# Designing a minibinder against a HEAT repeat protein

A tryptophan was the landmark of this site. It lay on one of the target's helices, near two adjacent phenylalanines and a pair of leucines, with polar residues around them. The target was a HEAT repeat domain-containing protein from Actinomycetes, and the binder was an 82-residue minibinder.

Target sequence: MDQHENSEDRRAALMAALRGATPSGRLQAALLAGTEPDPGLLATLIERCGVEPDFFVRETLTWALIQLPRTLVVPALRRQLDAPLPQARSQALHTLSKLVVPQAWAWVFPSLVNDPDDEVARTAWRVAVGVVPRGEEAHLTGTLLRHLGRGDADVKKSLSRALIELALLDESLEPALIRARDTLRAEQRAHAGATLTLLADPGASFDGAYADARRNAGLAPLPGGASPTPR

Starting binder: EDEDEDDEDDDRYSDYFYEQIEEMLEDDPKAMKKIAKQLLKAIKNGAHFPPAIIKFIEVLLKHFADEDGDDEIKEMYREFLR

In silico complex, binder last:
Amino acid sequence: MDQHENSEDRRAALMAALRGATPSGRLQAALLAGTEPDPGLLATLIERCGVEPDFFVRETLTWALIQLPRTLVVPALRRQLDAPLPQARSQALHTLSKLVVPQAWAWVFPSLVNDPDDEVARTAWRVAVGVVPRGEEAHLTGTLLRHLGRGDADVKKSLSRALIELALLDESLEPALIRARDTLRAEQRAHAGATLTLLADPGASFDGAYADARRNAGLAPLPGGASPTPR
Amino acid sequence: EDEDEDDEDDDRYSDYFYEQIEEMLEDDPKAMKKIAKQLLKAIKNGAHFPPAIIKFIEVLLKHFADEDGDDEIKEMYREFLR
């Protein structure tokens, strides 16, 4: 009796703290939620992933979700893939990538791979390559290649990494990249060229390869600078 | 393979990443010290955190080991580096 009331009080306090005003307070609450997993927090943890602005809190929310039973978490994440908020979709994809869910192929391809939000799409590319079924590799290649030139340098880097990983599974990918480098518009040519450089030399950096590829395509140089935290 | 998208773990963490940690330390250093201890306790009990959180812990422990002179934190930092 007293134990049950204390558990309900603890859950309510954590739910409130997960919505608190400070990132340190929300981080502490997420840590506690993952250290002593409580299925009663599932809905709150899912909701918070979609709206949490702090990167460390989001990473800890994902970790806390992973501590709950897969049979509860996976269906909740599946529903979040349809959420109207882009961050809810991208964080659900991020958490699914940590759980390695083969069924995710049908949930991600082709809709989320083509999502108009850059964070959703780039996360979906990573998930899709990780779970692509045998016989679907060329279909995925064709879909990903349509995203050449998309987004900023970080988004482009994400696509290049997904294509390089997929090239291990689809021998037609490299010829298709060569065609794109030689025939498309300047932004797509540069992106395809950078990807081919990385495919031939895994030690090369994307930033260097892309700068060179932009010059070869006649594009203006990019401003120098390190990328922000990878996401 | 639970890493972020990039392959360069040592240089992955940008100035922006460290600036956010500094902001959290400035806003509530007492809470951040408590969080560092809680994270380490979880690791000792078998928790497997993502690489970004592992780096976050390292930065916090180094900060408090250098700034506060707390002997417990200094020993925890040395153990963490092993």
């Amino acid at each position: 009796m007293d134990q049950h009331e204390n558990s309900e009080d603890r859950r309510a306090a954590l739910m409130a703290a997960l919505r608190g005003a400070t990132p340190s307070g929300r981080l502490q609450a997420a840590l506690l939620a993952g250290t002593e997993p409580d299925p009663g927090l599932l809905a709150t943890l899912i909701e918070r992933c979609g709206v949490e602005p702090d990167f460390f809190v989001r990473e800890t929310l994902t970790w806390a979700l992973i501590q709950l039973p897969r049979t509860l978490v996976v269906p909740a994440l599946r529903r979040q893939l349809d959420a109207p908020l882009p961050q809810a979709r991208s964080q659900a994809l991020h958490t699914l990538s940590k759980l390695v869910v083969p069924q995710a192929w049908a949930w991600v391809f082709p809709s989320l791979v083509n999502d108009p939000d850059d964070e959703v799409a780039r996360t979906a590319w990573r998930v899709a390559v990780g779970v692509v079924p045998r016989g679907e590799e060329a279909h995925l290649t064709g879909t990903l290649l349509r995203h050449l030139g998309r987004g900023d340098a970080d988004v482009k880097k994400s696509l290049s990494r997904a294509l390089i990983e997929l090239a291990l599974l689809d021998e037609s990918l490299e010829p298709a990249l060569i065609r794109a480098r030689d025939t498309l518009r300047a932004e797509q040519r540069a992106h395809a060229g950078a990807t081919l450089t990385l495919l031939a030399d895994p030690g090369a950096s994307f930033d260097g390869a892309y700068a060179d590829a932009r010059r070869n395509a006649g594009l203006a140089p990019l401003p120098g600078g390190a990328s922000p935290t990878p996401r | 393979e639970d890493e972020d998208e990039d392959d360069e773990d040592d240089d992955r963490y940008s100035d922006y990443f460290y600036e956010q940690i500094e902001e959290m330390l400035e806003d509530d250093p007492k809470a951040m010290k408590k969080i560092a201890k809680q994270l380490l306790k979880a690791i000792k009990n078998g928790a497997h955190f993502p690489p970004a959180i592992i780096k976050f812990i390292e930065v916090l422990l180094k900060h408090f080991a250098d700034e506060d002179g707390d002997d417990e934190i200094k020993e925890m930092y040395r153990e963490f580096l092993r």

All structures and binding effects described here were computed, and none was measured.

At the start, the binder's helix 1 rested F17 and I21 on the target's phenylalanines, F55 and F56. Helix 2 laid I35 and L39 along the target's stretch from S24 to L31, and the following loop met the tryptophan, W63. Helix 3 added A52, I53 and the binder's own F56.

In each step, a script introduced one or more mutations into the parent, meaning the best design so far. Mutations always refer to binder residues.

## The phenylalanine pair and its rim

Step 1 was F17L, and the takeaway was that predicted binding deteriorated sharply. In helix 1, F17 had spanned the target's F55 and F56, whereas leucine reached only F56. The binder shifted, bringing its Y13 to the target's F55 and its Q20 to D54 and F56. However, its I21 and I53 left the target's F56, and its Y16 left P228. A broad aromatic ring was probably needed to cover both phenylalanines.

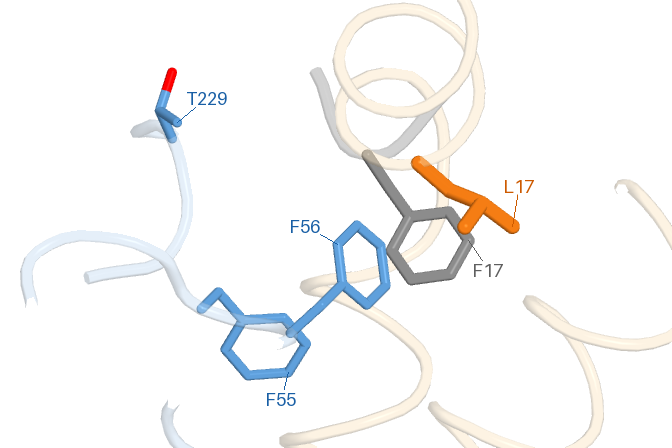
F17L beside the target's F55, F56 and T229, with the old side chain in gray, the new one in orange and target residues in blue. These views use one predicted model apiece and draw its polar contacts as dashes; the description keeps to bonds found in a majority of the models.

Under D28E, step 2, the modelled affinity moved upward. The aspartate, in the loop before helix 2, had only grazed the target's S24. Glutamate hydrogen-bonded to S24 and packed against T22, suggesting that one extra methylene brought the carboxylate within reach. As the pose adjusted, binder M32 met S24, and binder M24 moved from the target's P23 to its F56. This variant became the parent.

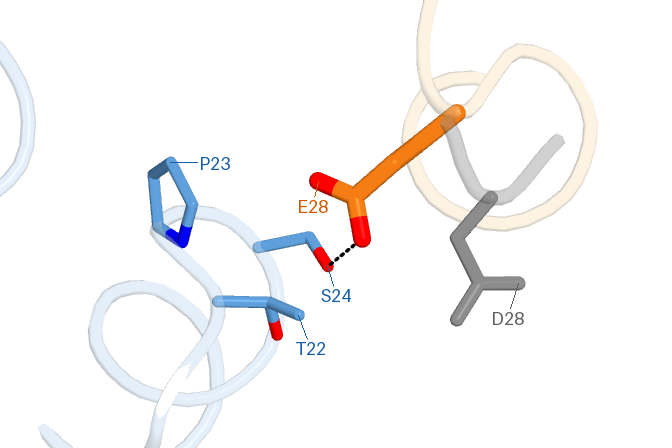
D28E with the target's T22, P23 and S24.

For the E5D+Y13K+Q20H variant of step 3, predicted binding deteriorated greatly. Binder position 5 lost a faint touch on the target's R161, and position 13 had no stable contact before or after. In helix 1, Q20 had brushed the target's F55 and F56, while histidine packed on D54 and F56 and hydrogen-bonded to D54. Binder M24 slipped from F56 back to P23. That may have outweighed the new bond, although no single mutation could be blamed.

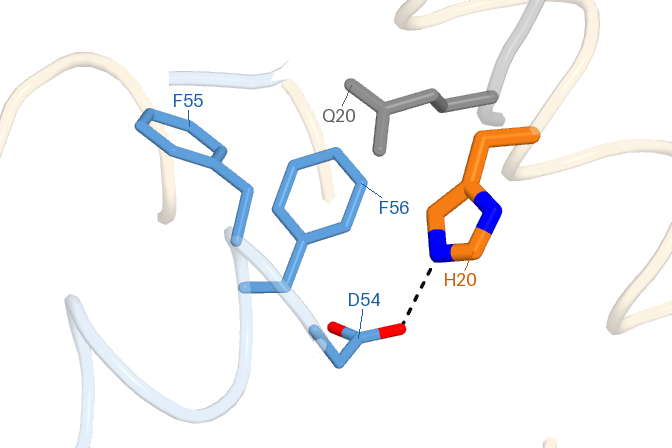
Q20H with the target's D54, F55 and F56.

In step 4, E3N+Q20L+A31P rendered the binder far less sticky toward the target in the prediction. The binder adopted a different pose, with L20 against the target's P23, away from the phenylalanines. Position 31 exchanged a light touch on the target's S24 for one on Q28, and position 3 stayed unengaged. Proline lacks a backbone NH and may have disturbed helix 2, but its effect was not isolated.

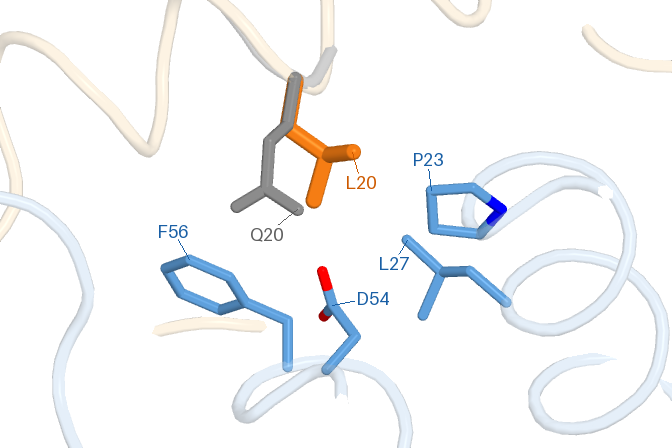
Q20L with the target's P23, L27, D54 and F56, the old binder overlaid on the new pose.

## The tryptophan side and the outlying loops

According to the structural model, D6T+F49M+A52L in step 5 greatly decreased binding. In the parent, loop residue F49 had packed on the target's L31 and W63, A52 of helix 3 had met F55, and D6 had been free. The variant could not be placed with confidence, so its contacts were unknown. One possibility was that leucine crowded a space suited to a small residue.

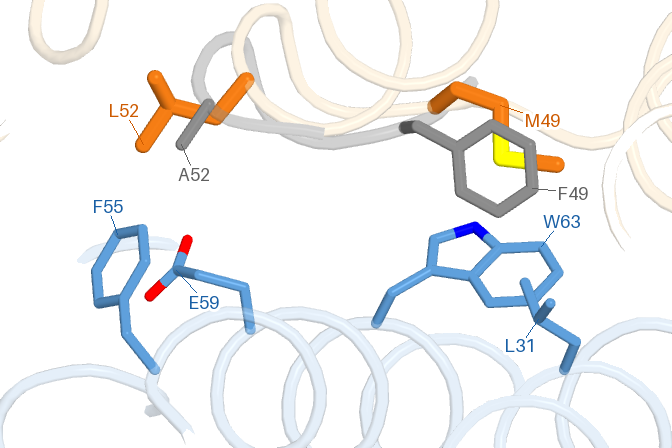
A52L and F49M with the target's L31, F55, E59 and W63.

What happened to computed binding with D6F, step 6, was that it went down. Neither side chain at this position in the N-terminal tail held a lasting contact with the target. The pose shifted, but the contacts did not explain the loss.

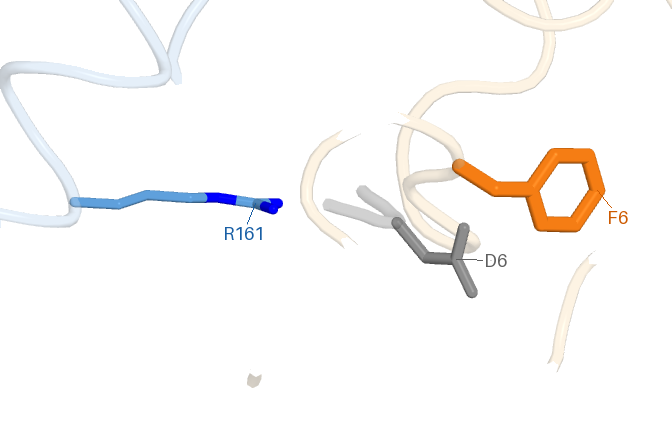
D6F with the target's R161.

Step 7 was D68L, and the takeaway was weaker predicted binding. This loop position stayed off the target in both forms, yet the binder moved and its A47 lost contact with the target's W63. Replacing a charge with a hydrophobic group may have affected the interface indirectly.

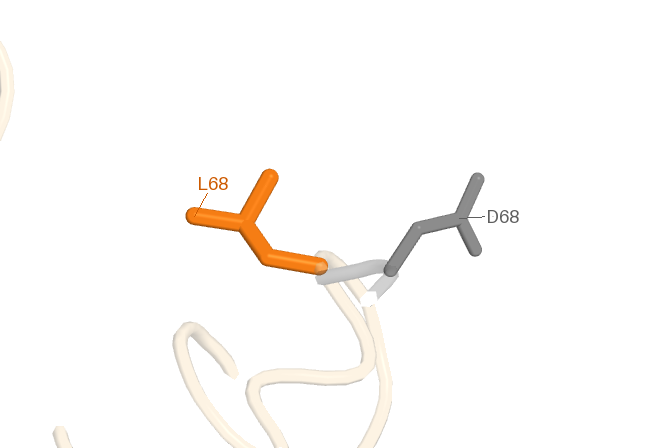
D68L, with the old binder overlaid on the new pose and no target residue near enough to draw.

## The hydrophobic center and the tail

Under F17L+I35W+H48V, step 8, the predicted affinity fell steeply. L17 again reached the target's F56 without F55. In helix 2, I35 had fitted against the target's S24, L27 and Q28, but tryptophan lay on F56 in a different pose. Loop position 48 traded a glancing contact with W63 for a backbone hydrogen bond to Q28. The bulky indole may have forced the rearrangement, though F17L had already been costly alone.

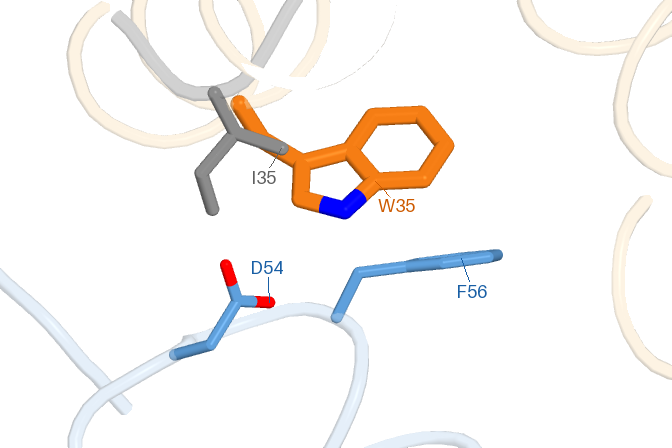
I35W with the target's D54 and F56, the old binder overlaid on the new pose.

For the E3L variant of step 9, predicted binding persisted essentially unchanged. E3 had been free in the tail, whereas leucine packed on the target's F55 and F56 and made a backbone hydrogen bond to R58. In the shifted pose, binder D4 formed a salt bridge with the target's R122 but also approached the like-charged E119. Repulsion, or the cost of ordering a flexible tail, might have cancelled the gains. The parent was retained.

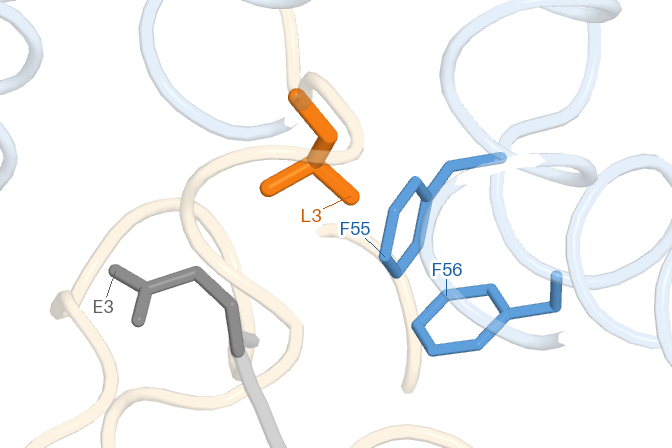
E3L with the target's F55 and F56, the old binder overlaid on the new pose.

In step 10, F56L left the binder much less sticky toward the target, as modelled. The binder's F56, in helix 3, had packed against the target's L27 and F56. With leucine, no reliable pose emerged. The shorter, branched side chain probably could not fill the space that the ring had occupied.

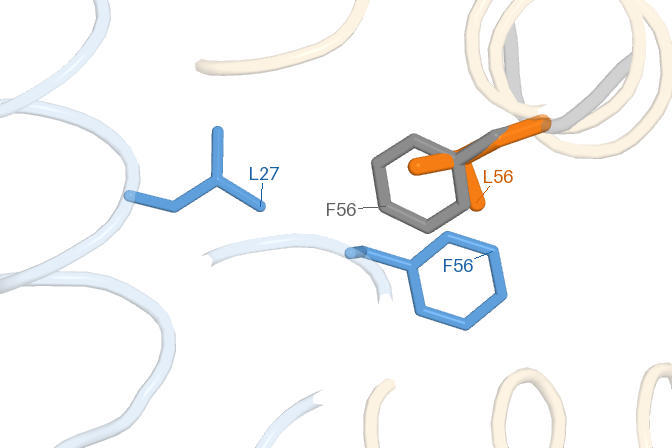
F56L with the target's L27 and F56, the variant overlaid on the earlier design's pose.

According to the model, E3L+D9N+F56M in step 11 decreased binding. Methionine preserved the contacts with the target's L27 and F56 in a shifted pose, and binder E28 gained packing on S24. In the tail, L3 only skimmed the target's F55, and position 9 remained free. The loss was milder than with F56L, perhaps because methionine's length and flexibility made it a closer substitute for the ring, though the accompanying mutations blurred the comparison.

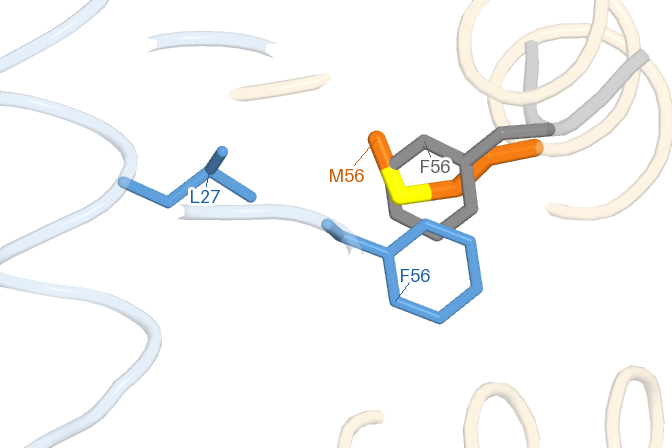
F56M with the target's L27 and F56.

## Helix 2 and the turn into helix 3

With E1K+E3L+I35V in step 12, computed binding went down a long way. Position 1 stayed unengaged, and the previously free position 3 just reached the target's E59. Valine kept I35's contact with the target's Q28 and gained L31, but gave up S24 and L27. The binder shifted, its F17 leaving the target's F55, its M24 leaving F56, and its Q38 losing a hydrogen bond to Q28. Since E3L alone had been neutral, the shortened side chain at 35 was a plausible cause, though unproven.

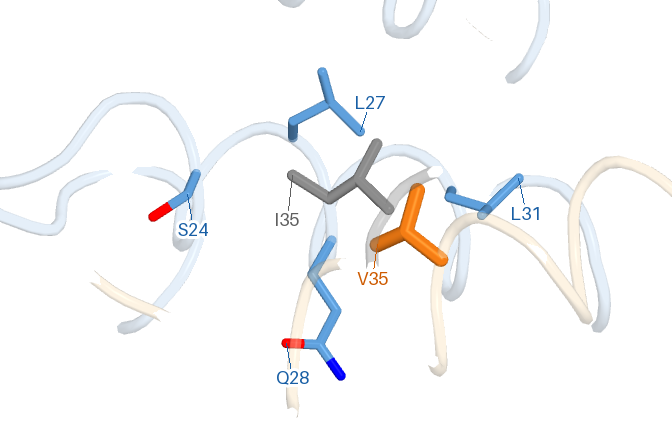
I35V with the target's S24, L27, Q28 and L31.

Step 13 was A31V, and the takeaway was a large drop in predicted binding. Alanine in helix 2 had hardly touched the target's S24, while valine packed against it. Binder M24 again retreated from the target's F56 to P23. Valine is bulkier and less comfortable in a helix, so it may have wedged this edge out of position.

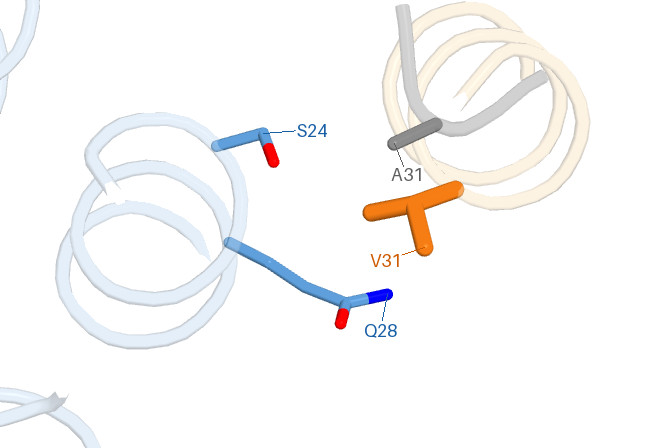
A31V with the target's S24 and Q28.

Under H48D+F49L+A52S, step 14, the predicted affinity rose. H48 had only grazed the target's W63, whereas D48 hydrogen-bonded to it through the backbone. L49 kept W63 and released L31. S52 retained alanine's contact with the target's F55 and added packing and a hydrogen bond to E59, a natural partner for a hydroxyl. Binder L39 gained the target's L27, while binder Q38 exchanged its hydrogen bond to Q28 for packing. The new polar bonds probably helped, but credit belonged to the set, which was carried into the new parent.

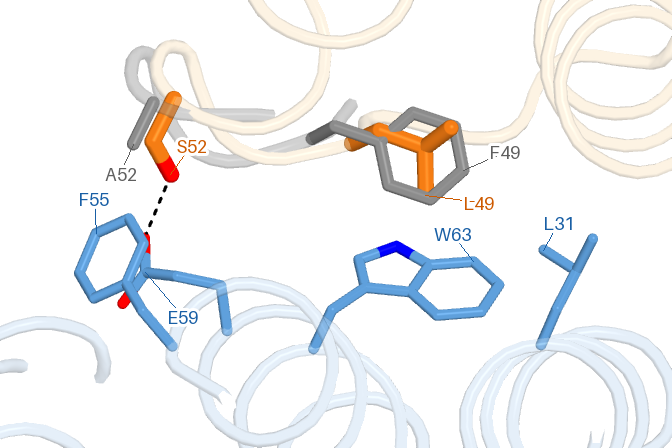
A52S and F49L with the target's L31, F55, E59 and W63.

For the Q38I variant of step 15, modelled binding stayed about the same. Glutamine and isoleucine at this helix 2 position both packed on the target's Q28, although the pose shifted. With the hydrogen bond already absent, isoleucine apparently had little to lose or add. The parent was kept.

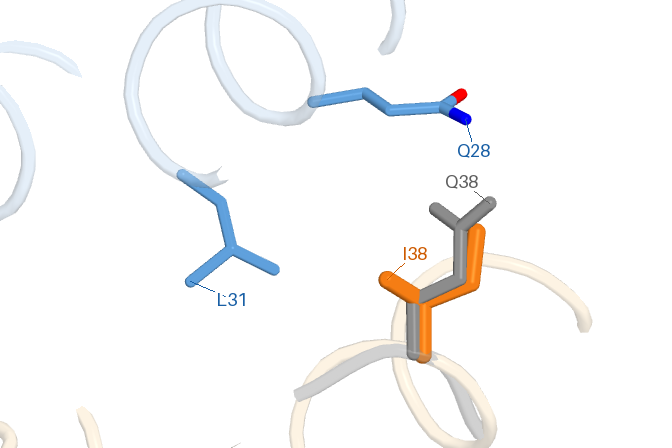
Q38I with the target's Q28 and L31.

## The assembled interface

The best design overall came from step 14 and carried D28E+H48D+F49L+A52S. It was predicted to bind better than the starting design, with a confidently modelled interface that also included a salt bridge from binder D4 to the target's K98.

Final binder: EDEDEDDEDDDRYSDYFYEQIEEMLEDEPKAMKKIAKQLLKAIKNGADLPPSIIKFIEVLLKHFADEDGDDEIKEMYREFLR

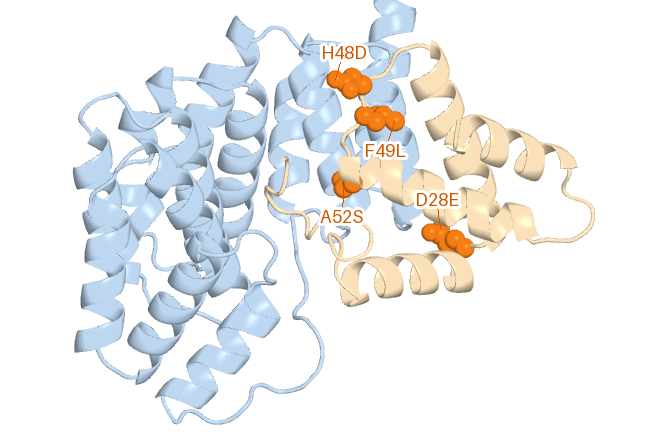
The final complex, with the target in pale blue, the binder in pale orange and side chains that differ from the start as orange spheres.

## What this target wants

The predictions favored a closely fitted hydrophobic center. Phenylalanine at binder position 17 covered the target's F55 and F56, and phenylalanine at 56 bridged its L27 and F56. Binder I21, M24 and I53 also gathered on the target's F56, while I35 and L39 lined the helix bearing L27.

At the edges, the predictions favored polar groups able to reach a partner: glutamate at binder position 28 for the target's S24 and, as a set, D48 and L49 against W63 with a small serine at 52 for E59. Position 38 accepted either glutamine or isoleucine.

The models argued against leucine at binder positions 17 or 56, anything bulkier than alanine at 31, and hydrophobic replacements for the loop aspartates at 6 and 68. Less certainly, they discouraged resizing I35 or replacing Q20. New contacts were no guarantee of better predicted binding, especially when they came with a loss of packing on the target's phenylalanines.